User: How does a small protein grip a surface where greasy side chains lie among polar and charged ones? My target is a bacterial PD-(D/E)XK endonuclease-like domain-containing protein, and the design is a 70-residue minibinder.

Target: MNFPPHVSPLIRLSQGYLNLLEACPRKFQHIYFDQLGSLPNIEQQDKQTWGSRFHLLMQQRELGLPVESFVEEDAQLQRWVTSLISAAPEILTSNPETFRQSEHCRTLNIDGYVLTVIYDLLIADNEKAQILDWKTYPKPKHQRLVAKDWQTRLYLYVLAETSDYLPEQISMTYWFVQSQPQPESLKFTYSATMHEQTKRDLTNLLKKLTDWLRRYQETGEDFPQVSATANLCHYCNFTVRCERSPEVTTATNREKLPNLAEIQEVSL

Starting binder: MVELTEEERERLREFERALRDFWEREGRRLPREEWRVKAFEIYANFYVEGRYNFPHLKGELTERLRRFLR

This is the structural model for those sequences.
Amino acid sequence: MNFPPHVSPLIRLSQGYLNLLEACPRKFQHIYFDQLGSLPNIEQQDKQTWGSRFHLLMQQRELGLPVESFVEEDAQLQRWVTSLISAAPEILTSNPETFRQSEHCRTLNIDGYVLTVIYDLLIADNEKAQILDWKTYPKPKHQRLVAKDWQTRLYLYVLAETSDYLPEQISMTYWFVQSQPQPESLKFTYSATMHEQTKRDLTNLLKKLTDWLRRYQETGEDFPQVSATANLCHYCNFTVRCERSPEVTTATNREKLPNLAEIQEVSL
Amino acid sequence: MVELTEEERERLREFERALRDFWEREGRRLPREEWRVKAFEIYANFYVEGRYNFPHLKGELTERLRRFLR
Repeated sequence: MNFPPHVSPLIRLSQGYLNLLEACPRKFQHIYFDQLGSLPNIEQQDKQTWGSRFHLLMQQRELGLPVESFVEEDAQLQRWVTSLISAAPEILTSNPETFRQSEHCRTLNIDGYVLTVIYDLLIADNEKAQILDWKTYPKPKHQRLVAKDWQTRLYLYVLAETSDYLPEQISMTYWFVQSQPQPESLKFTYSATMHEQTKRDLTNLLKKLTDWLRRYQETGEDFPQVSATANLCHYCNFTVRCERSPEVTTATNREKLPNLAEIQEVSL
Repeated sequence: MVELTEEERERLREFERALRDFWEREGRRLPREEWRVKAFEIYANFYVEGRYNFPHLKGELTERLRRFLR
């Protein structure tokens, strides 16, 4: 059987897909390749949320555009913008020698994949580069979990790999605008040691993906499931497809290999 | 640098047409600050609309907006 000729683009990944792949390869397969359901909220704000509106407003401000029409409709957005500008002096800095760009996109080709990052704001001069990210949800309690998130790791990594900055010249700061009495930040510095560790972890993850893709494409073998005893399936929309639902498990009581690609969930 | 799908390319063409149509119908007669805000509003609608919010498409939309605003 011949499929129509199709240029197979490089597989395109972002930090949300890396987090997904690391958490559950089977769920990655469902979302990325089987196109079952909407993307999770890993890579972007949901729908027309305050997060999406806040990010657009900050971009509009950075372009030097009047913002009155947006802000007049929502006093909460006004308070967040005002508070953030007051709390984050780097946003107020106006220096002709400093590069500033909102929604700054970078891509990196590695091991047959295209990795894409979008920085809410990049501020850079000849000594340092600072990645800024605005969060409209509460600051997480565990800074270590934010440090391990691929948004942090990949964003730092791609900048170092696609620029002349040394890892030690690069940082990433999250700003949490909901914090009272004023926004809080989490800053992550970078280093050559962290860069090498990230390279190892990324290439190992991509090697696994390449192996799973090869088997999936050549034999139809599904990507691995996480252990059934892990609590990860409690929050998953694909429990029926994975045969991890009590109703499906009881009804089938089966010994055949899990092949959730045959069970299609329609709504999303 | 990044190859886009045909659907993504068509979405970008729709955005480029929307900016061109705006410019011809009213933008070129507006003060600079006004037409730039309206162009941003068009961009914002494309940016948040749709089921396919791939970073590559967002990057391309943003780059087109930057060129238009210059």

Reply: It has to cover nonpolar residues, such as target L56, L63 and I118, while leaving neighbors such as Q59 and E103 with water or a bonding partner. Nothing here is measured; all structures and binding effects are model predictions. Each step is compared with the parent, the best design so far.

User: What does P55R do?

Reply: Computed binding stays about level, and the parent is kept. Binder P55, in helix 3, rests against target T116 and I118, whereas arginine only grazes I118. That reduced contact appears to cost little.

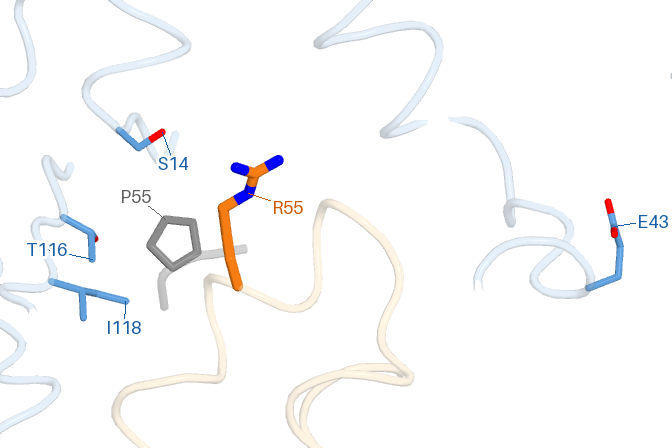
P55R near target T116 and I118, with the old side chain gray, the new one orange and target residues blue. Only one of the repeated predictions is pictured each time, with dashes for its possible hydrogen bonds; the text counts only contacts that most of the models share.

User: What about L4D+V37Y+Y43N+R66K?

Reply: Computed binding goes down sharply. In the parent, binder L4 brushes target R12, V37 meets target P66, Y43 hydrogen-bonds to target Q59, and R66 bonds to target Q101 and the backbone of S102 and E103. The variant has no reliable placement. Shorter side chains at 43 and 66 might miss those bonds, but no single mutation can be blamed.

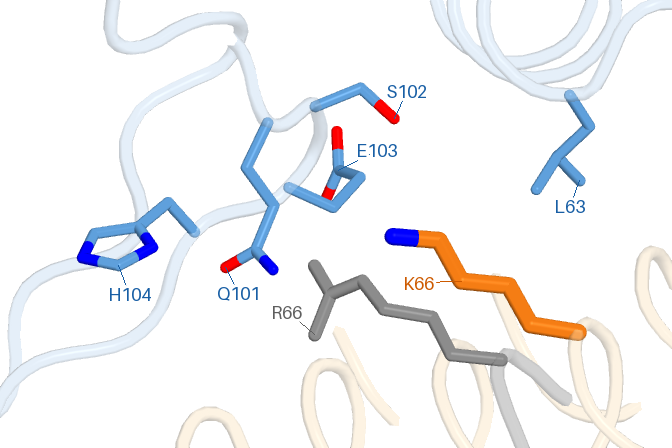
R66K beside target Q101, S102 and E103.

User: And R36Y+P55L?

Reply: The pair is computed to be strongly unfavorable. Binder Y36 touches target L65 as the arginine does, and L55 adds target S14 to T116 and I118. However, the binder shifts, and its K58 loses target I118. The changed seating may matter more than the added contact.

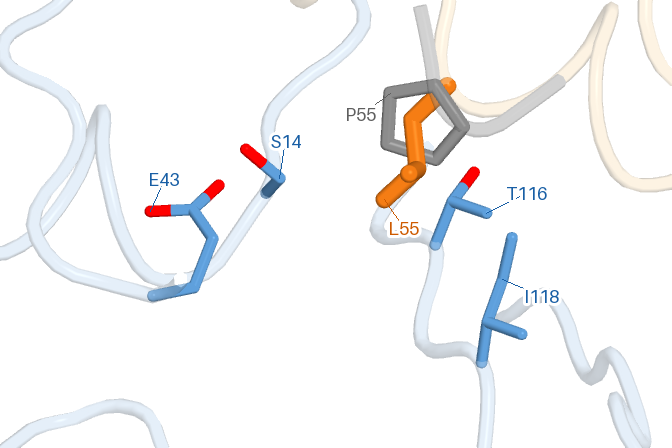
P55L near target S14, T116 and I118.

User: How does F40Q+N53Q fare?

Reply: Computed binding goes far down, and the binder cannot be placed with confidence. Its F40, in helix 2, normally nestles among target L56, Q59, Q60, L63 and L65, while N53 has no stable partner. Putting a polar amide among three leucines is the likelier cause, though this step does not isolate it.

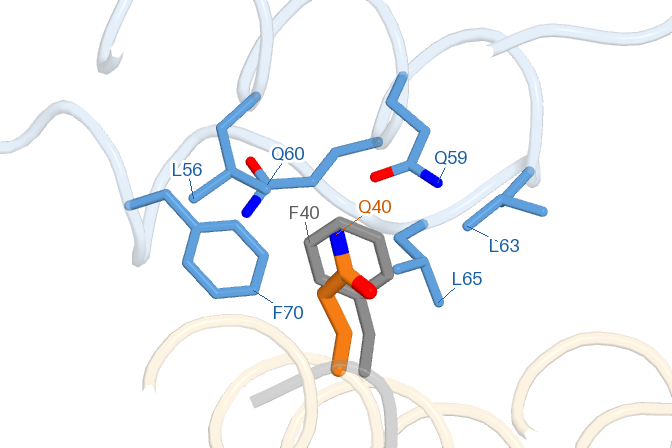
F40Q among target L56, Q59, Q60, L63 and L65.

User: What happens with R28G+V37F+H56D+L57A?

Reply: This set is computed to be very unfavorable, leaving no dependable structure of the complex. In the parent, binder V37 touches target P66, H56 lies against target R12 and hydrogen-bonds to T116, and R28 and L57 make no lasting target contact. Crowding at 37 or disruption of the binder's own fold could contribute.

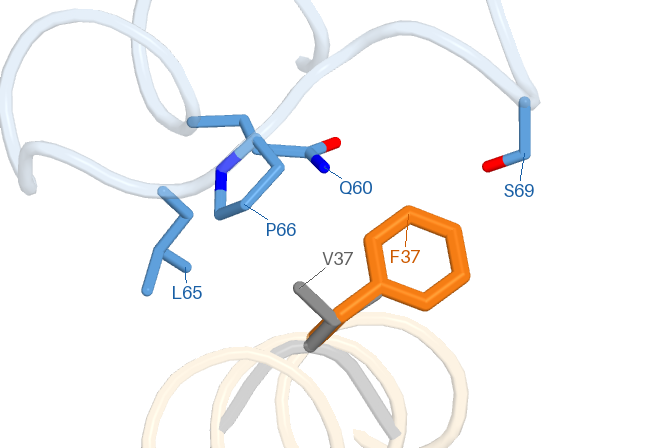
V37F, overlaid on the earlier design's pose, near target L65 and P66.

User: And H56L alone?

Reply: Computed binding goes up, and this becomes the parent. The new helix 3 leucine gives up histidine's hydrogen bond to target T116 and only skims target R12, T107 and T116. Elsewhere, binder F54 gains target Y17 and P55 gains target S14, while V2 loses target T107. The benefit may come from neighbors settling better, since leucine's own contacts are light.

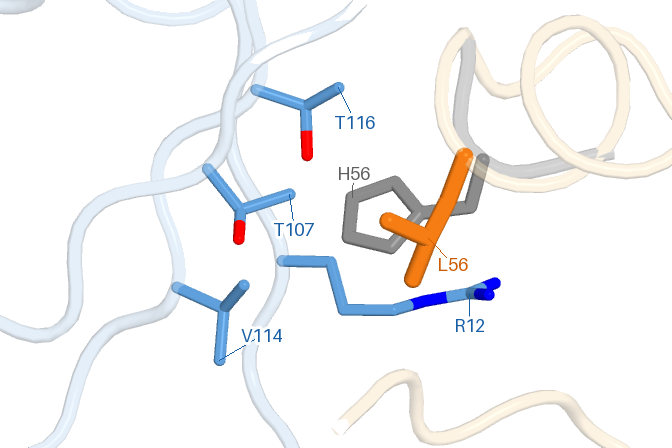
H56L beside target R12, T107, V114 and T116.

User: What does E41Q+V48E do?

Reply: It is computed to be unfavorable. Binder position 41 has no steady partner either way, while position 48, also in helix 2, moves from target Q48 to target L56. A carboxylate against leucine may shed water without compensation in this pose, though E41Q could also matter.

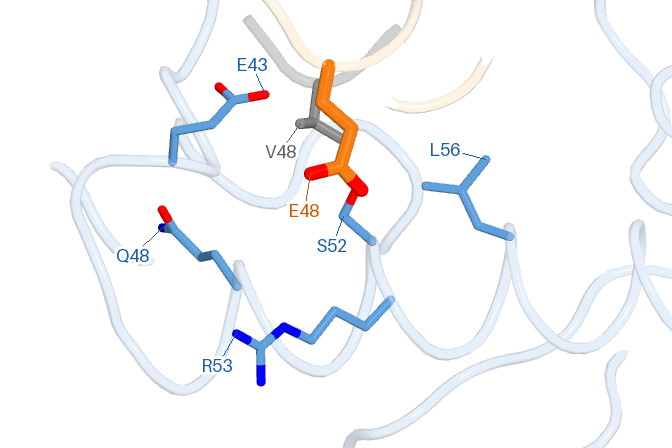
V48E near target Q48, S52 and L56.

User: How about R36M+R66Y?

Reply: Computed binding is essentially unchanged, so neither mutation is carried forward. Binder M36 keeps the contact with target L65, suggesting that this contact needs no charge. Binder Y66 hydrogen-bonds to target Q59 and S102 and lies against L63 and Q101, plausibly making up for arginine's lost bonds.

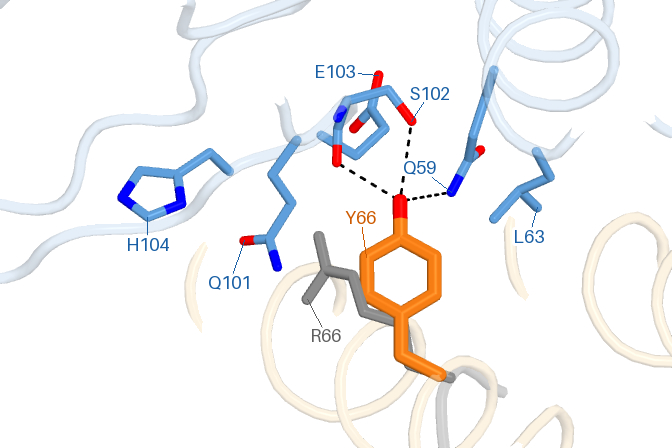
R66Y among target Q59, L63, Q101 and S102.

User: What about Y43W?

Reply: Computed binding goes down steeply. Binder Y43 hydrogen-bonds to target Q59; tryptophan touches Q59 and target L56 but lacks that bond. Binder Y47 also loses target L56, and new contacts from binder N45 and V48 to target K47 do not compensate. The site seems to suit tyrosine's hydroxyl and smaller ring.

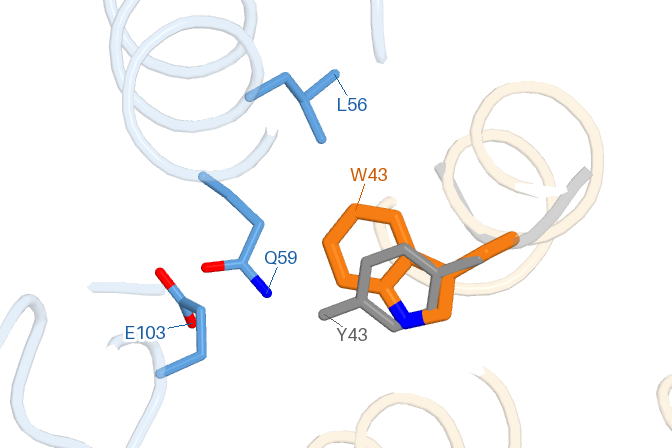
Y43W beside target L56, Q59 and E103.

User: And N53Y+P55R?

Reply: Together they are computed to be unfavorable. Binder position 53 gains a contact with target E43, and R55 retains proline's partners, target S14, T116 and I118, but binder F54 loses target Y17. P55R alone is neutral on the starting design, so the cost may lie in N53Y, the combination or the different parent.

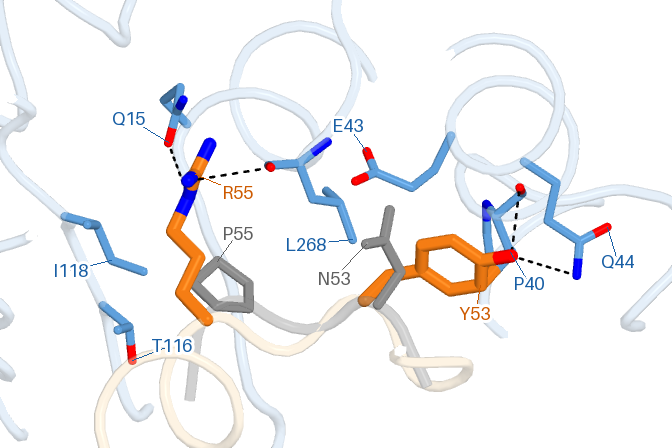
P55R and N53Y near target E43, T116 and I118.

User: What comes of E49Q+R66Q?

Reply: Computed binding goes down. Binder position 49 has no regular target contact before or after. Binder Q66 merely brushes target L63, Q101 and S102, without arginine's hydrogen bonds. Since tyrosine appears tolerated here, reaching far enough to bond may matter more than positive charge.

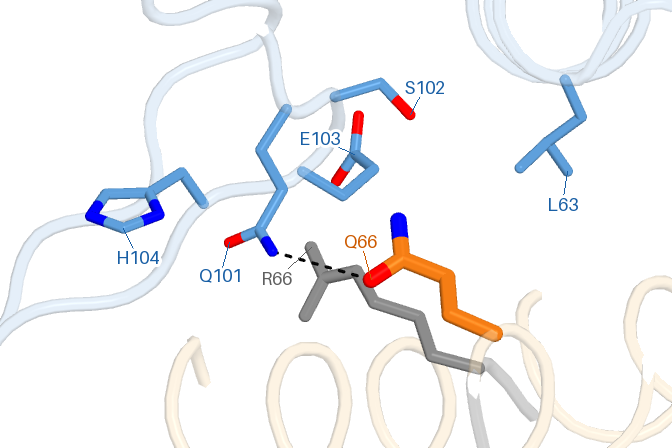
R66Q near target L63, Q101 and S102.

User: How does E8Q+V37F+V48A+F54E fare?

Reply: The combination is computed to be highly unfavorable, with no trustworthy binding pose. In the parent, binder E8 forms a salt bridge with target R12, V37 meets target P66, V48 meets target Q48, and the loop residue F54 covers target R12 and Y17. All are altered at once, so their effects cannot be separated. Every variant so far with an aromatic at 37 loses its defined pose, but always alongside other mutations.

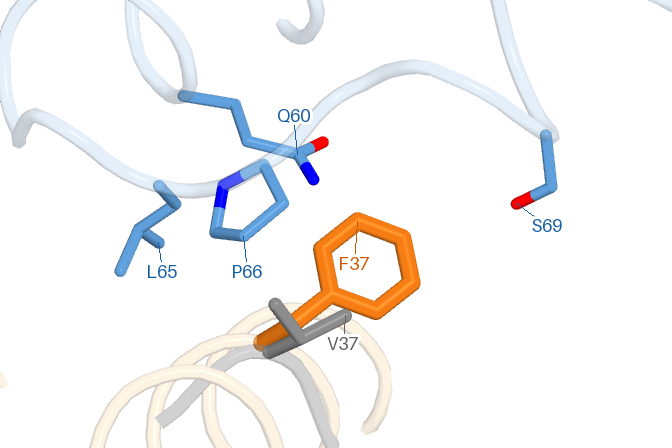
V37F, superimposed on the earlier design's pose, with target Q60, L65, P66 and S69.

User: What about Y43F+E49Y+G50F+P55R?

Reply: Computed binding goes down by a wide margin. Binder F43 touches target L56 and Q59 but cannot make tyrosine's hydrogen bond, echoing Y43W. Binder positions 49 and 50 still lack steady partners, and R55 leaves proline's patch for target L268. The binder shifts: its R51 gains target S52 and its K58 pairs with target E103, but F54 loses both partners and R66 loses the target E103 backbone. The missing hydroxyl is one plausible cause among several.

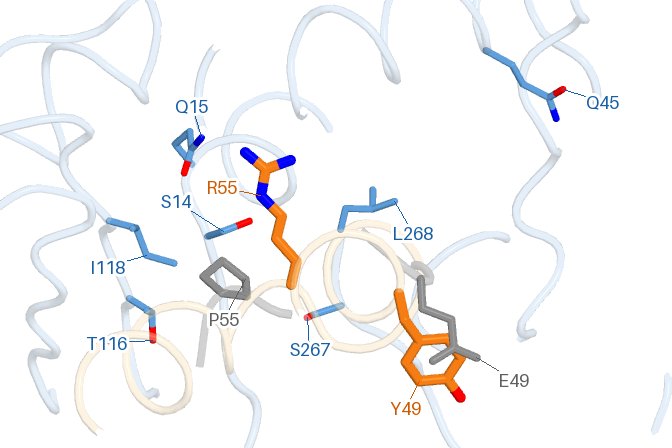
P55R and E49Y with target Q45, T116, I118 and L268.

User: And V48E+K58H?

Reply: This pair is computed to be favorable and becomes the parent. Where binder K58 only grazes target I118, H58 sits against it and hydrogen-bonds to target E103. Binder position 48 trades target Q48 for light contact with Q45 and S52. As the pose shifts, binder R51 gains a salt bridge to target E103 and contact with I118, and Y43 reaches target L56. Binder F54 loses target R12 and Y17, and P55 loses target S14.

V48E also appears in an unfavorable pair, so context seems to matter: here the glutamate faces polar residues rather than leucine. Neither mutation can take sole credit.

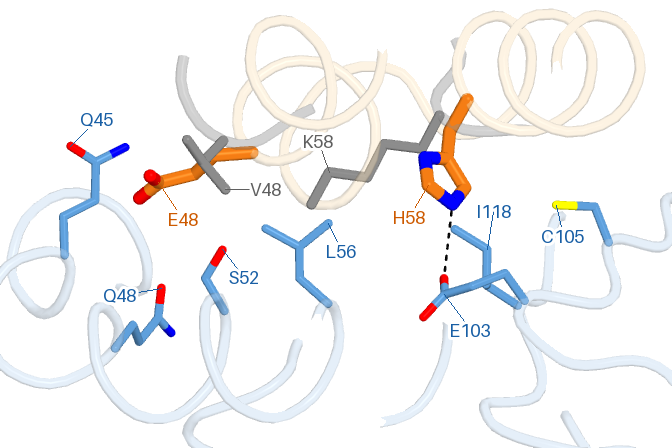
V48E and K58H with target Q45, S52, E103 and I118.

User: What does E3L+Y47F+T62V+R70Q do?

Reply: Computed binding goes up, and all four are kept. Binder L3 preserves the backbone hydrogen bond to target R12 and adds contact with target V114, which binder V2 loses. Binder F47 gives up the hydrogen bond to target E103 but still lies against it and target L56, adding S52 and H55. Binder V62 rests on target E103, which threonine only brushes. Binder position 70 still has no steady partner, and R66 loses its bond to the target E103 backbone. Better packing may outweigh the lost bonds, though each mutation's share is unknown.

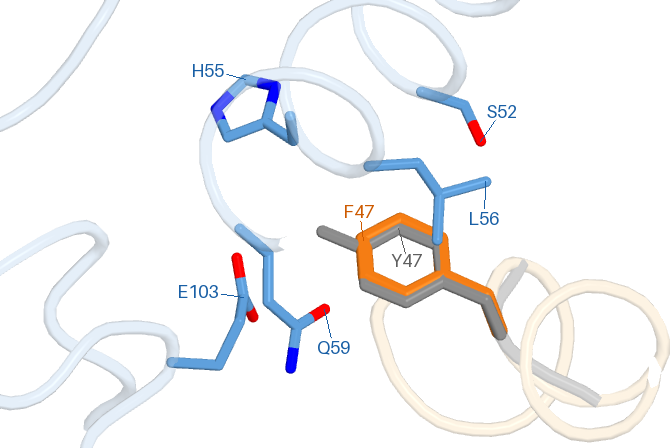
Y47F among target S52, H55, L56 and E103.

User: Which design is best overall?

Reply: The one carrying E3L+Y47F+V48E+H56L+K58H+T62V+R70Q. Its computed binding is far above the start's, and its interface is predicted with confidence.

Final binder: MVLLTEEERERLREFERALRDFWEREGRRLPREEWRVKAFEIYANFFEEGRYNFPLLHGELVERLRRFLQ

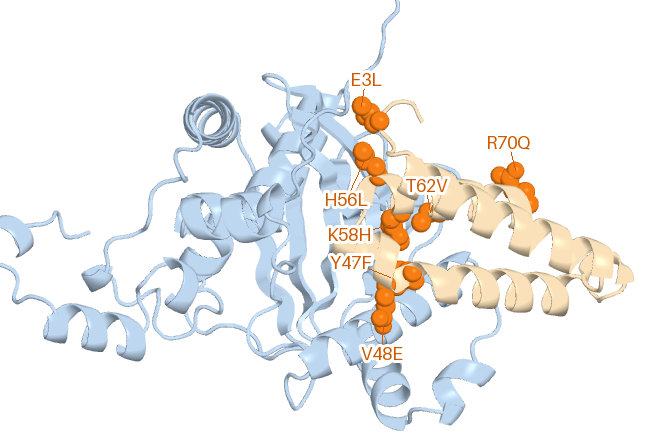
The final complex, with the target pale blue, the binder pale orange and side chains that differ from the start as orange spheres.

User: So what does this target want from a binder?

Reply: The predictions favor an aromatic face on binder helix 2: F40 among the target's leucines, Y43 bonding to target Q59, and F47 against target H55 and L56. Polar partners border it, with binder E48 bonding to target S52, R51 pairing with target E103 and D120, and H58 bonding to target E103.

Toward the edges, they favor leucine over histidine at binder 56, the only gain isolated to one mutation. The best design also has nonpolar L3 and V62, and retains E8 opposite target R12. Binder 66 appears to suit a long hydrogen-bonding side chain, such as arginine or tyrosine.

The clearest thing to avoid is tryptophan at binder 43. Less certainly, because the mutations come in groups, the predictions disfavor removing that position's hydroxyl, making 40 polar, putting an aromatic at 37 or shortening 66. Added contacts alone do not ensure better computed binding when they displace existing ones.